# Fitting a minibinder to the surface of a MarR regulator

The binder covers a mostly helical surface on its target, a MarR-family DNA-binding transcriptional regulator from the Terrabacteria group. Prolines and threonines lie there among positively charged arginine and lysine side chains.

Target sequence: MTERPLLSLDEHLCFAVYACARETMRLYRSFLEPHGLTFPQYMVLVALYELGACTVKALGERLYLDSGTLTPLLKRMQESGLVDRRRDIEDERKMCVSLTDKGRALREQLGEVPECVKEQIVGLRDEEVADLRAQVRALLERIHLANERLSGE

The starting minibinder, 94 residues long: SEFEKTPENQAILAALVEVFDEDEARFIGEAIREAAGIETPEGKAEFVADKLGDVFGKKGLEAAVEEIDRSRSRNAEYLRLTKLAALVALRRRQ

The two are predicted to dock like this:
Amino acid sequence: MTERPLLSLDEHLCFAVYACARETMRLYRSFLEPHGLTFPQYMVLVALYELGACTVKALGERLYLDSGTLTPLLKRMQESGLVDRRRDIEDERKMCVSLTDKGRALREQLGEVPECVKEQIVGLRDEEVADLRAQVRALLERIHLANERLSGE
Amino acid sequence: SEFEKTPENQAILAALVEVFDEDEARFIGEAIREAAGIETPEGKAEFVADKLGDVFGKKGLEAAVEEIDRSRSRNAEYLRLTKLAALVALRRRQ
Repeated sequence: MTERPLLSLDEHLCFAVYACARETMRLYRSFLEPHGLTFPQYMVLVALYELGACTVKALGERLYLDSGTLTPLLKRMQESGLVDRRRDIEDERKMCVSLTDKGRALREQLGEVPECVKEQIVGLRDEEVADLRAQVRALLERIHLANERLSGE
Repeated sequence: SEFEKTPENQAILAALVEVFDEDEARFIGEAIREAAGIETPEGKAEFVADKLGDVFGKKGLEAAVEEIDRSRSRNAEYLRLTKLAALVALRRRQ
């Protein structure tokens, strides 16, 4: 009976991704809380600066967020005056989201956040960030496709 | 939504909608059901707090606690758990 050794935590890719994501969100929190934002709320704003007005479905696909999380998140942002939500005129089943003047006005201030975060990470160079981003994005796509196949797609 | 398929989930939603709108109640209710396997109220609250903080933020959590405290059903199991989770989430933020 040969026992198969279990990988250590440091040998698990999934743990590295998990811990990195949690630590990244924790680091961002220090720079987002002065603006009254959570990390997902910040990502929603970034996506809307990029896309302009879009459907909640398209926003969720861009952010990898399901509707059960995204809907109450957007309602909180609407209550804070950052976004508006309305039903699509041609298809009432579609909910659309857009920035308010207040939401648009934050763009300049929030544009500084990634650099502020990067400055906290000693020795992280710009070319290193670009390389890491490209690799992580490639991994994300491969994992996403694997998940879709396992759901029977 | 899939959450509303069972009587237990409907009971959770019914309790939460006394304080929260339907979408918020559904979000909170799903978090509570995911915590169902956790044995202690404190552990359940820690798990639910992780989910609430990102969605509600500090001001939303403070408002939730205040709205629960004003509810005549504030002692209901699901509202007590939600309040505890909101307080845990607030403590983590300061």

Every verdict on binding comes from a prediction about the interface, and the structures too are computed rather than measured. Each candidate makes one swap in the baseline, the best design so far.

## 1. Phe56 to Met

Phe56, in a binder loop, rests against the target's Arg76. With Met in its place, the modelled interface deteriorates sharply, and no reliable bound arrangement emerges. A flat ring may support the arginine in a way that a flexible chain cannot.

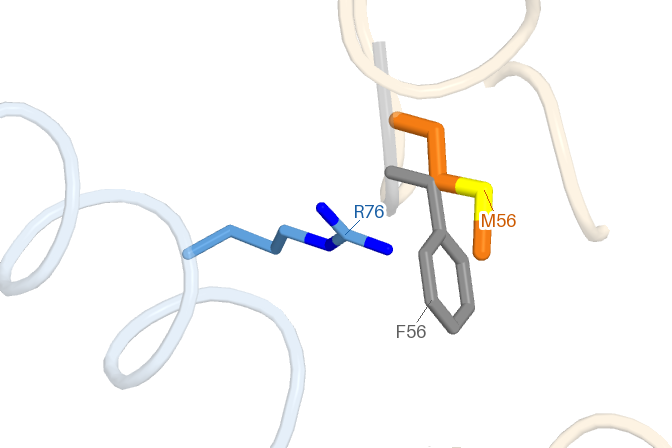
Phe56 to Met beside target Arg76, with the old side chain gray, the new one orange and the target residue blue. Here and below, any dashes link polar atoms that lie close in one sampled model; some don't hold up in repeat predictions, and the text doesn't count them.

## 2. Asp54 to Ser

Asp54, in the binder's third helix, touches target Pro40 and hydrogen-bonds through its backbone to target Thr38. The swap to Ser makes the modelled interface much worse, leaving the binder's placement uncertain. Serine offers the same backbone, so its short side chain may simply cover too little of the proline.

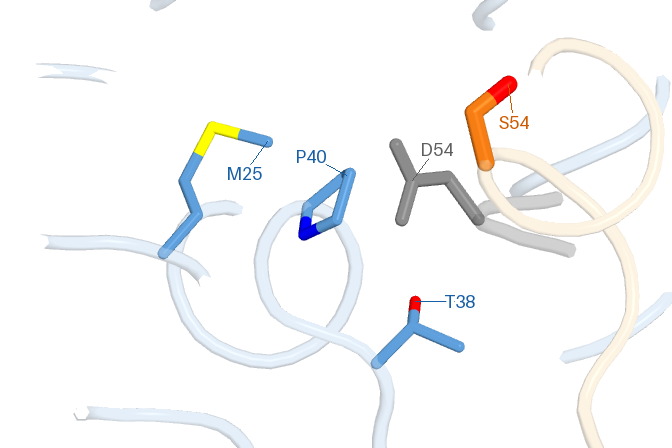
Asp54 to Ser, overlaid on the baseline pose, near target Met25, Thr38 and Pro40.

## 3. Phe27 to Ile

From the binder's second helix, Phe27 lies against target Thr69 and Pro72. Ile brings a large deterioration, with no dependable model of the complex. Aromatic rings stack well on proline, and a branched aliphatic group probably cannot reproduce that fit.

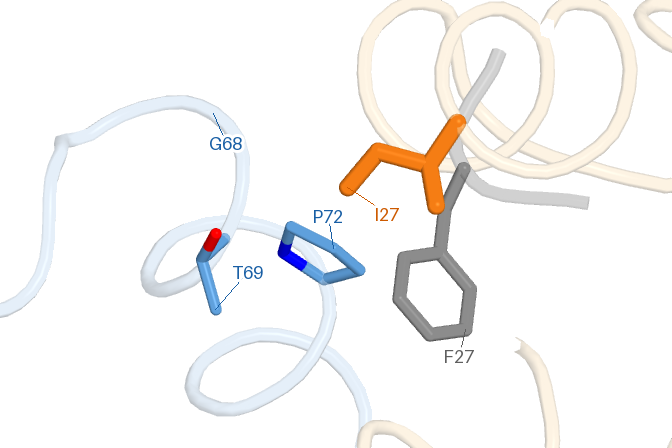
Phe27 to Ile near target Gly68, Thr69 and Pro72.

## 4. Gly57 to Asn

Gly57, in a binder loop, only grazes target Thr38. With Asn here the modelled interface improves, and this candidate becomes the baseline.

Asn57 sits against target Gly36 and hydrogen-bonds to its backbone, plausibly fastening one loop to the other. Elsewhere, binder Asp23 gains contact with target Pro72, and binder Val55 with target Leu73. Binder Arg92 also comes near the target's like-charged Arg22, apparently at a tolerable cost.

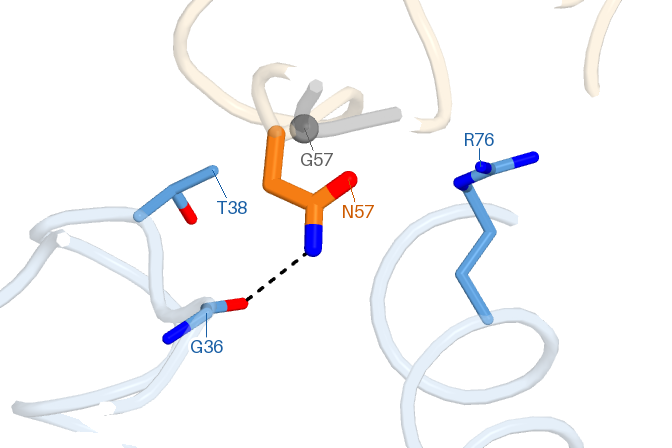
Gly57 to Asn with target Gly36, Thr38 and Arg76.

## 5. Phe56 to Asp

This swap replaces the binder ring lying on target Arg76 with an acid. The modelled interface deteriorates severely, and the binder has no clear position. Although Asp could in principle pair with arginine, this result and the Met result suggest that the broad ring is what counts.

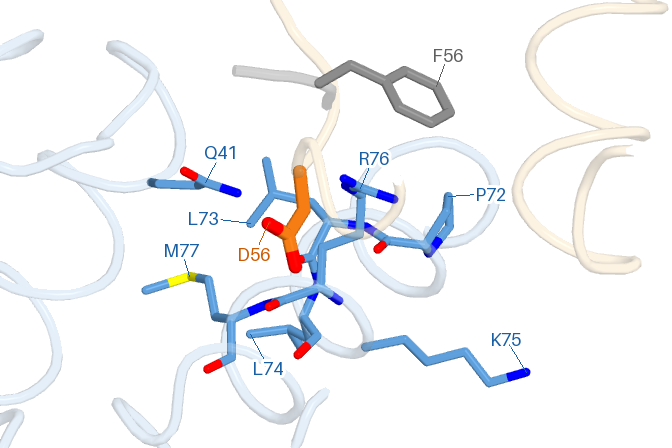
Phe56 to Asp, overlaid on the baseline pose, with target Gln41 and Pro72 through Met77.

## 6. Asp54 to Ser

Ser again replaces binder Asp54, which contacts target Thr38 and Pro40, now with Asn57 present in the binder. Once more the modelled interface deteriorates greatly and yields no trustworthy arrangement. The added loop hydrogen bond seems unable to compensate for the smaller side chain.

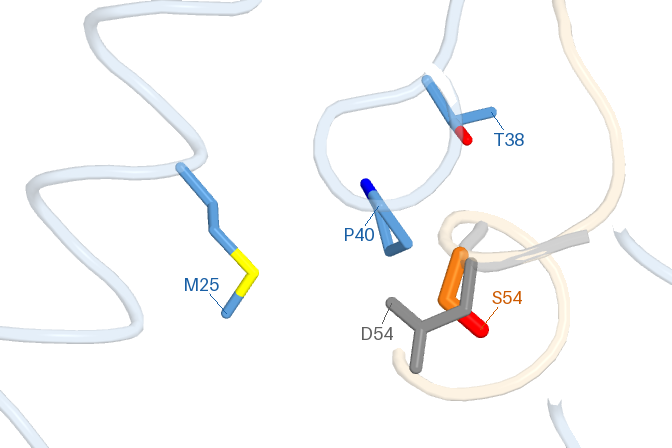
Asp54 to Ser beside target Met25, Thr38 and Pro40.

## 7. Ala76 to Asn

The binder's Ala76 occupies a loop with no lasting target contact. Changing it to Asn leaves the modelled interface about level, so Ala stays. Asn makes no steady contact either, which probably explains the indifference, although binder Asp23 loses touch with target Pro72.

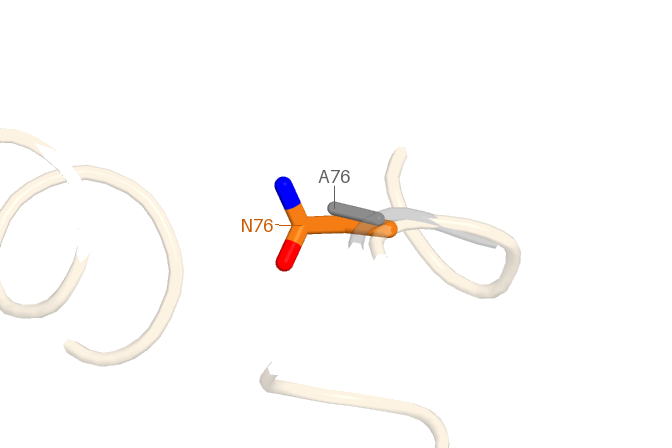
Ala76 to Asn, with no target residue near enough to draw.

## 8. Phe27 to His

Here a smaller, more polar ring replaces the binder's phenyl group on target Thr69 and Pro72. The modelled interface deteriorates steeply, and the binder cannot be placed with confidence. Aromatic character alone appears insufficient: the patch may need the size and hydrophobicity of Phe as well.

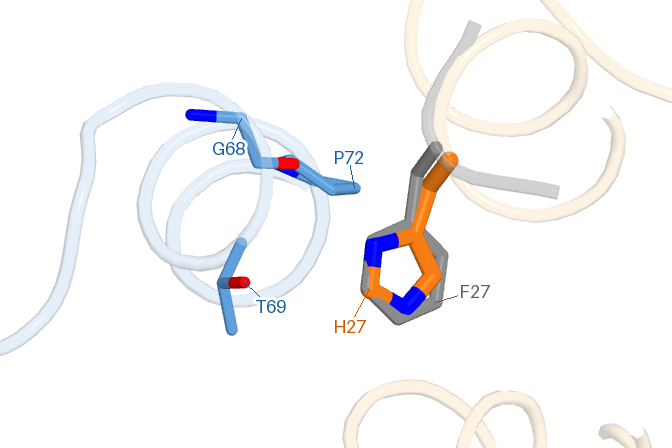
Phe27 to His near target Gly68, Thr69 and Pro72.

## 9. Asp23 to Tyr

Asp23, in the binder's second helix, touches target Thr71 and Pro72 and forms a salt bridge with target Lys75. Under the swap to Tyr, the modelled interface deteriorates badly. No reliable contacts remain to inspect, so the cause could be the lost charge pair, the added bulk or both.

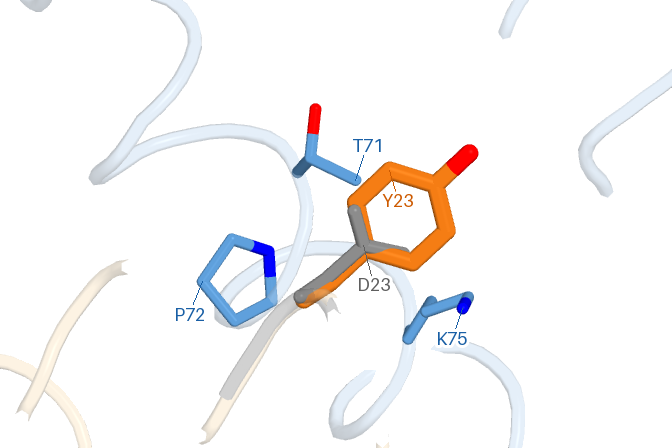
Asp23 to Tyr, overlaid on the baseline pose, with target Thr71, Pro72 and Lys75.

## 10. Arg93 to Ala

Arg93, in the binder's fifth helix, forms a salt bridge with target Glu33 but also presses against the target's like-charged Arg29. Trimming it to Ala leaves the modelled interface essentially unchanged, and the baseline stands. Ala93 merely brushes Arg29, so relief from repulsion may offset the lost attraction and packing.

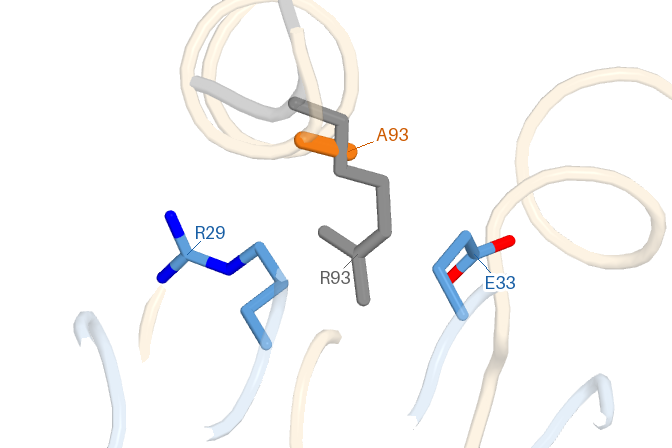
Arg93 to Ala beside target Arg29 and Glu33.

## 11. Arg93 to Tyr

The same binder arginine, in contact with target Arg29 and Glu33, now becomes Tyr. The modelled interface improves, and the swap is carried forward.

Tyr93 lies against both target residues, while binder Asp23 adds close contact with target Lys75. Like Ala, Tyr removes the positive charge, but its ring probably supplies the packing that Ala lacks.

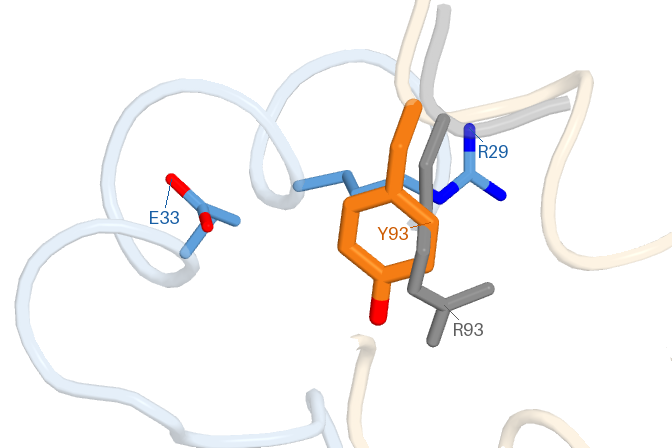
Arg93 to Tyr beside target Arg29 and Glu33.

## 12. Phe27 to Gln

Gln puts a flexible amide where binder Phe27 meets target Thr69 and Pro72. A large deterioration of the modelled interface follows, with no convincing bound position. Together with Ile and His, this points to a need for a broad, nonpolar ring.

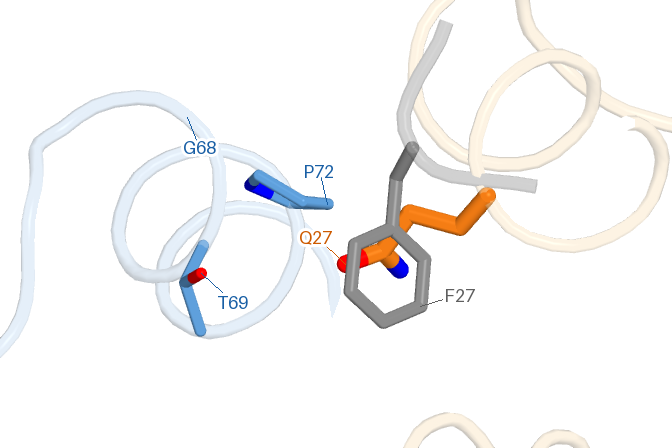
Phe27 to Gln near target Gly68, Thr69 and Pro72.

## 13. Asp54 to Met

Binder Asp54, with its backbone bond to target Thr38 and its contact with target Pro40, changes to Met. The modelled interface improves, and Met54 joins the baseline.

Both interactions persist, so the contacts alone do not explain the gain. A longer, nonpolar chain may cover the proline better, which would also fit the poor showing of Ser. The negative charge appears dispensable.

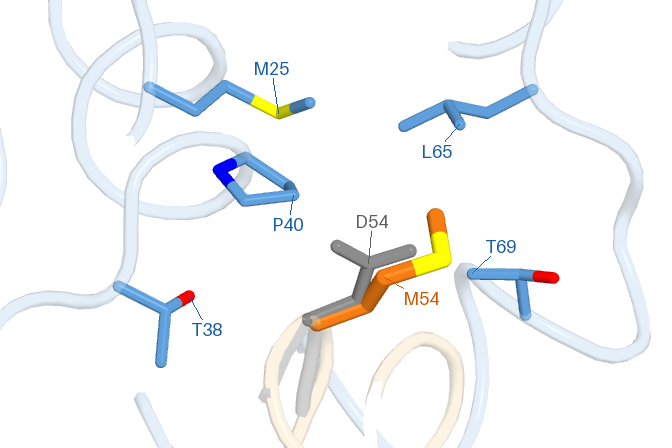
Asp54 to Met among target Met25, Thr38, Pro40, Leu65 and Thr69.

## 14. Lys58 to His

Lys58, in the binder's fourth helix, leans on target Glu33. When it becomes His, the modelled interface deteriorates. His58 does hydrogen-bond to Glu33, but that may not make up for losing lysine's reach and positive charge beside an acid.

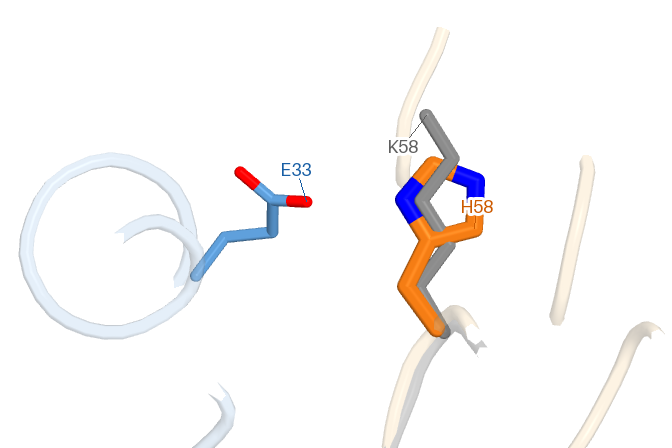
Lys58 to His beside target Glu33.

## 15. Gly53 to Thr

Gly53, in the binder's third helix, has only glancing contact with target Thr38. The modelled interface deteriorates with Thr at this position. The new residue still hardly reaches the target, and binder Val55 loses its backbone hydrogen bond to target Gln41. A branched side chain may shift this part of the helix.

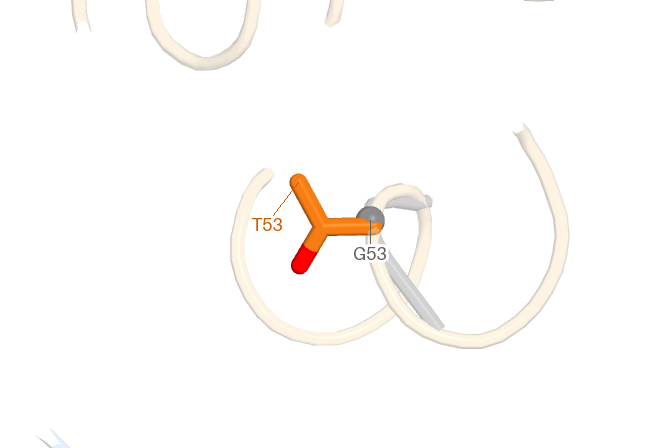
Gly53 to Thr, with no target residue near enough to draw.

## 16. Asn57 to Ile

Binder Asn57 touches target Gly36 and hydrogen-bonds to its backbone. Swapping in Ile makes the modelled interface deteriorate sharply.

Ile57 contacts target Gly36 and Leu37, but its side chain cannot hydrogen-bond. Binder Asp23 also loses its packing against target Pro72 and Lys75, as does binder Val55 against target Arg76. The polar link may therefore help to seat the wider interface.

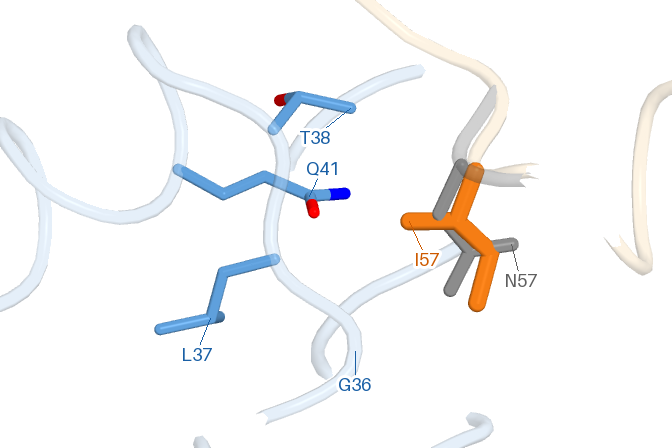
Asn57 to Ile with target Gly36, Leu37, Thr38 and Gln41.

## What the predictions favor

The best design is candidate 13, which combines Gly57 to Asn, Arg93 to Tyr and Asp54 to Met. Its interface is confidently predicted and ranks far above that of the start.

Its sequence: SEFEKTPENQAILAALVEVFDEDEARFIGEAIREAAGIETPEGKAEFVADKLGMVFNKKGLEAAVEEIDRSRSRNAEYLRLTKLAALVALRRYQ

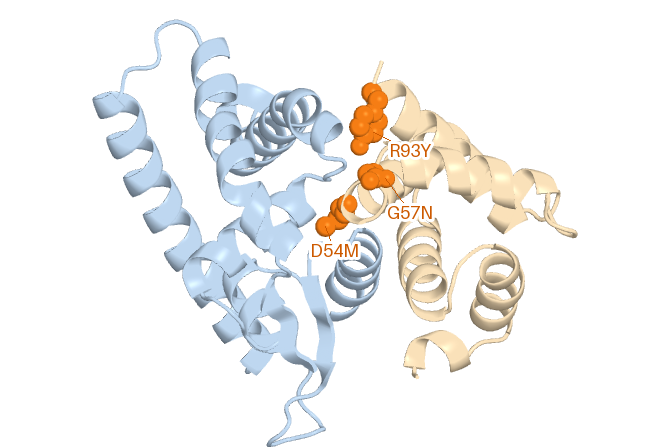
The whole final complex, with the target pale blue, the binder pale orange and the side chains that differ from the start as orange spheres.

The predictions favor a binder with Phe27 on target Thr69 and Pro72, Phe56 on target Arg76, Met54 on target Pro40, and Tyr93 across target Arg29 and Glu33. Among polar residues, they favor Asn57 bonding to the backbone of target Gly36, Lys58 beside target Glu33, and Asp23 paired with target Lys75.

Other modelled contacts are untested by swaps. Binder Asp21, Glu24 and Asp50 form salt bridges with target Lys75, Arg76 and Arg22, respectively, while binder Val55 nestles against target Pro72, Leu73 and Arg76.

In the binder, the predictions argue against replacing the phenylalanine at 27 or 56, shrinking 54 to Ser, or putting Tyr at 23, Thr at 53 or His at 58. They favor nonpolar side chains where these can lie on the target's prolines, but a hydrogen-bonding side chain at 57, where the target offers its backbone.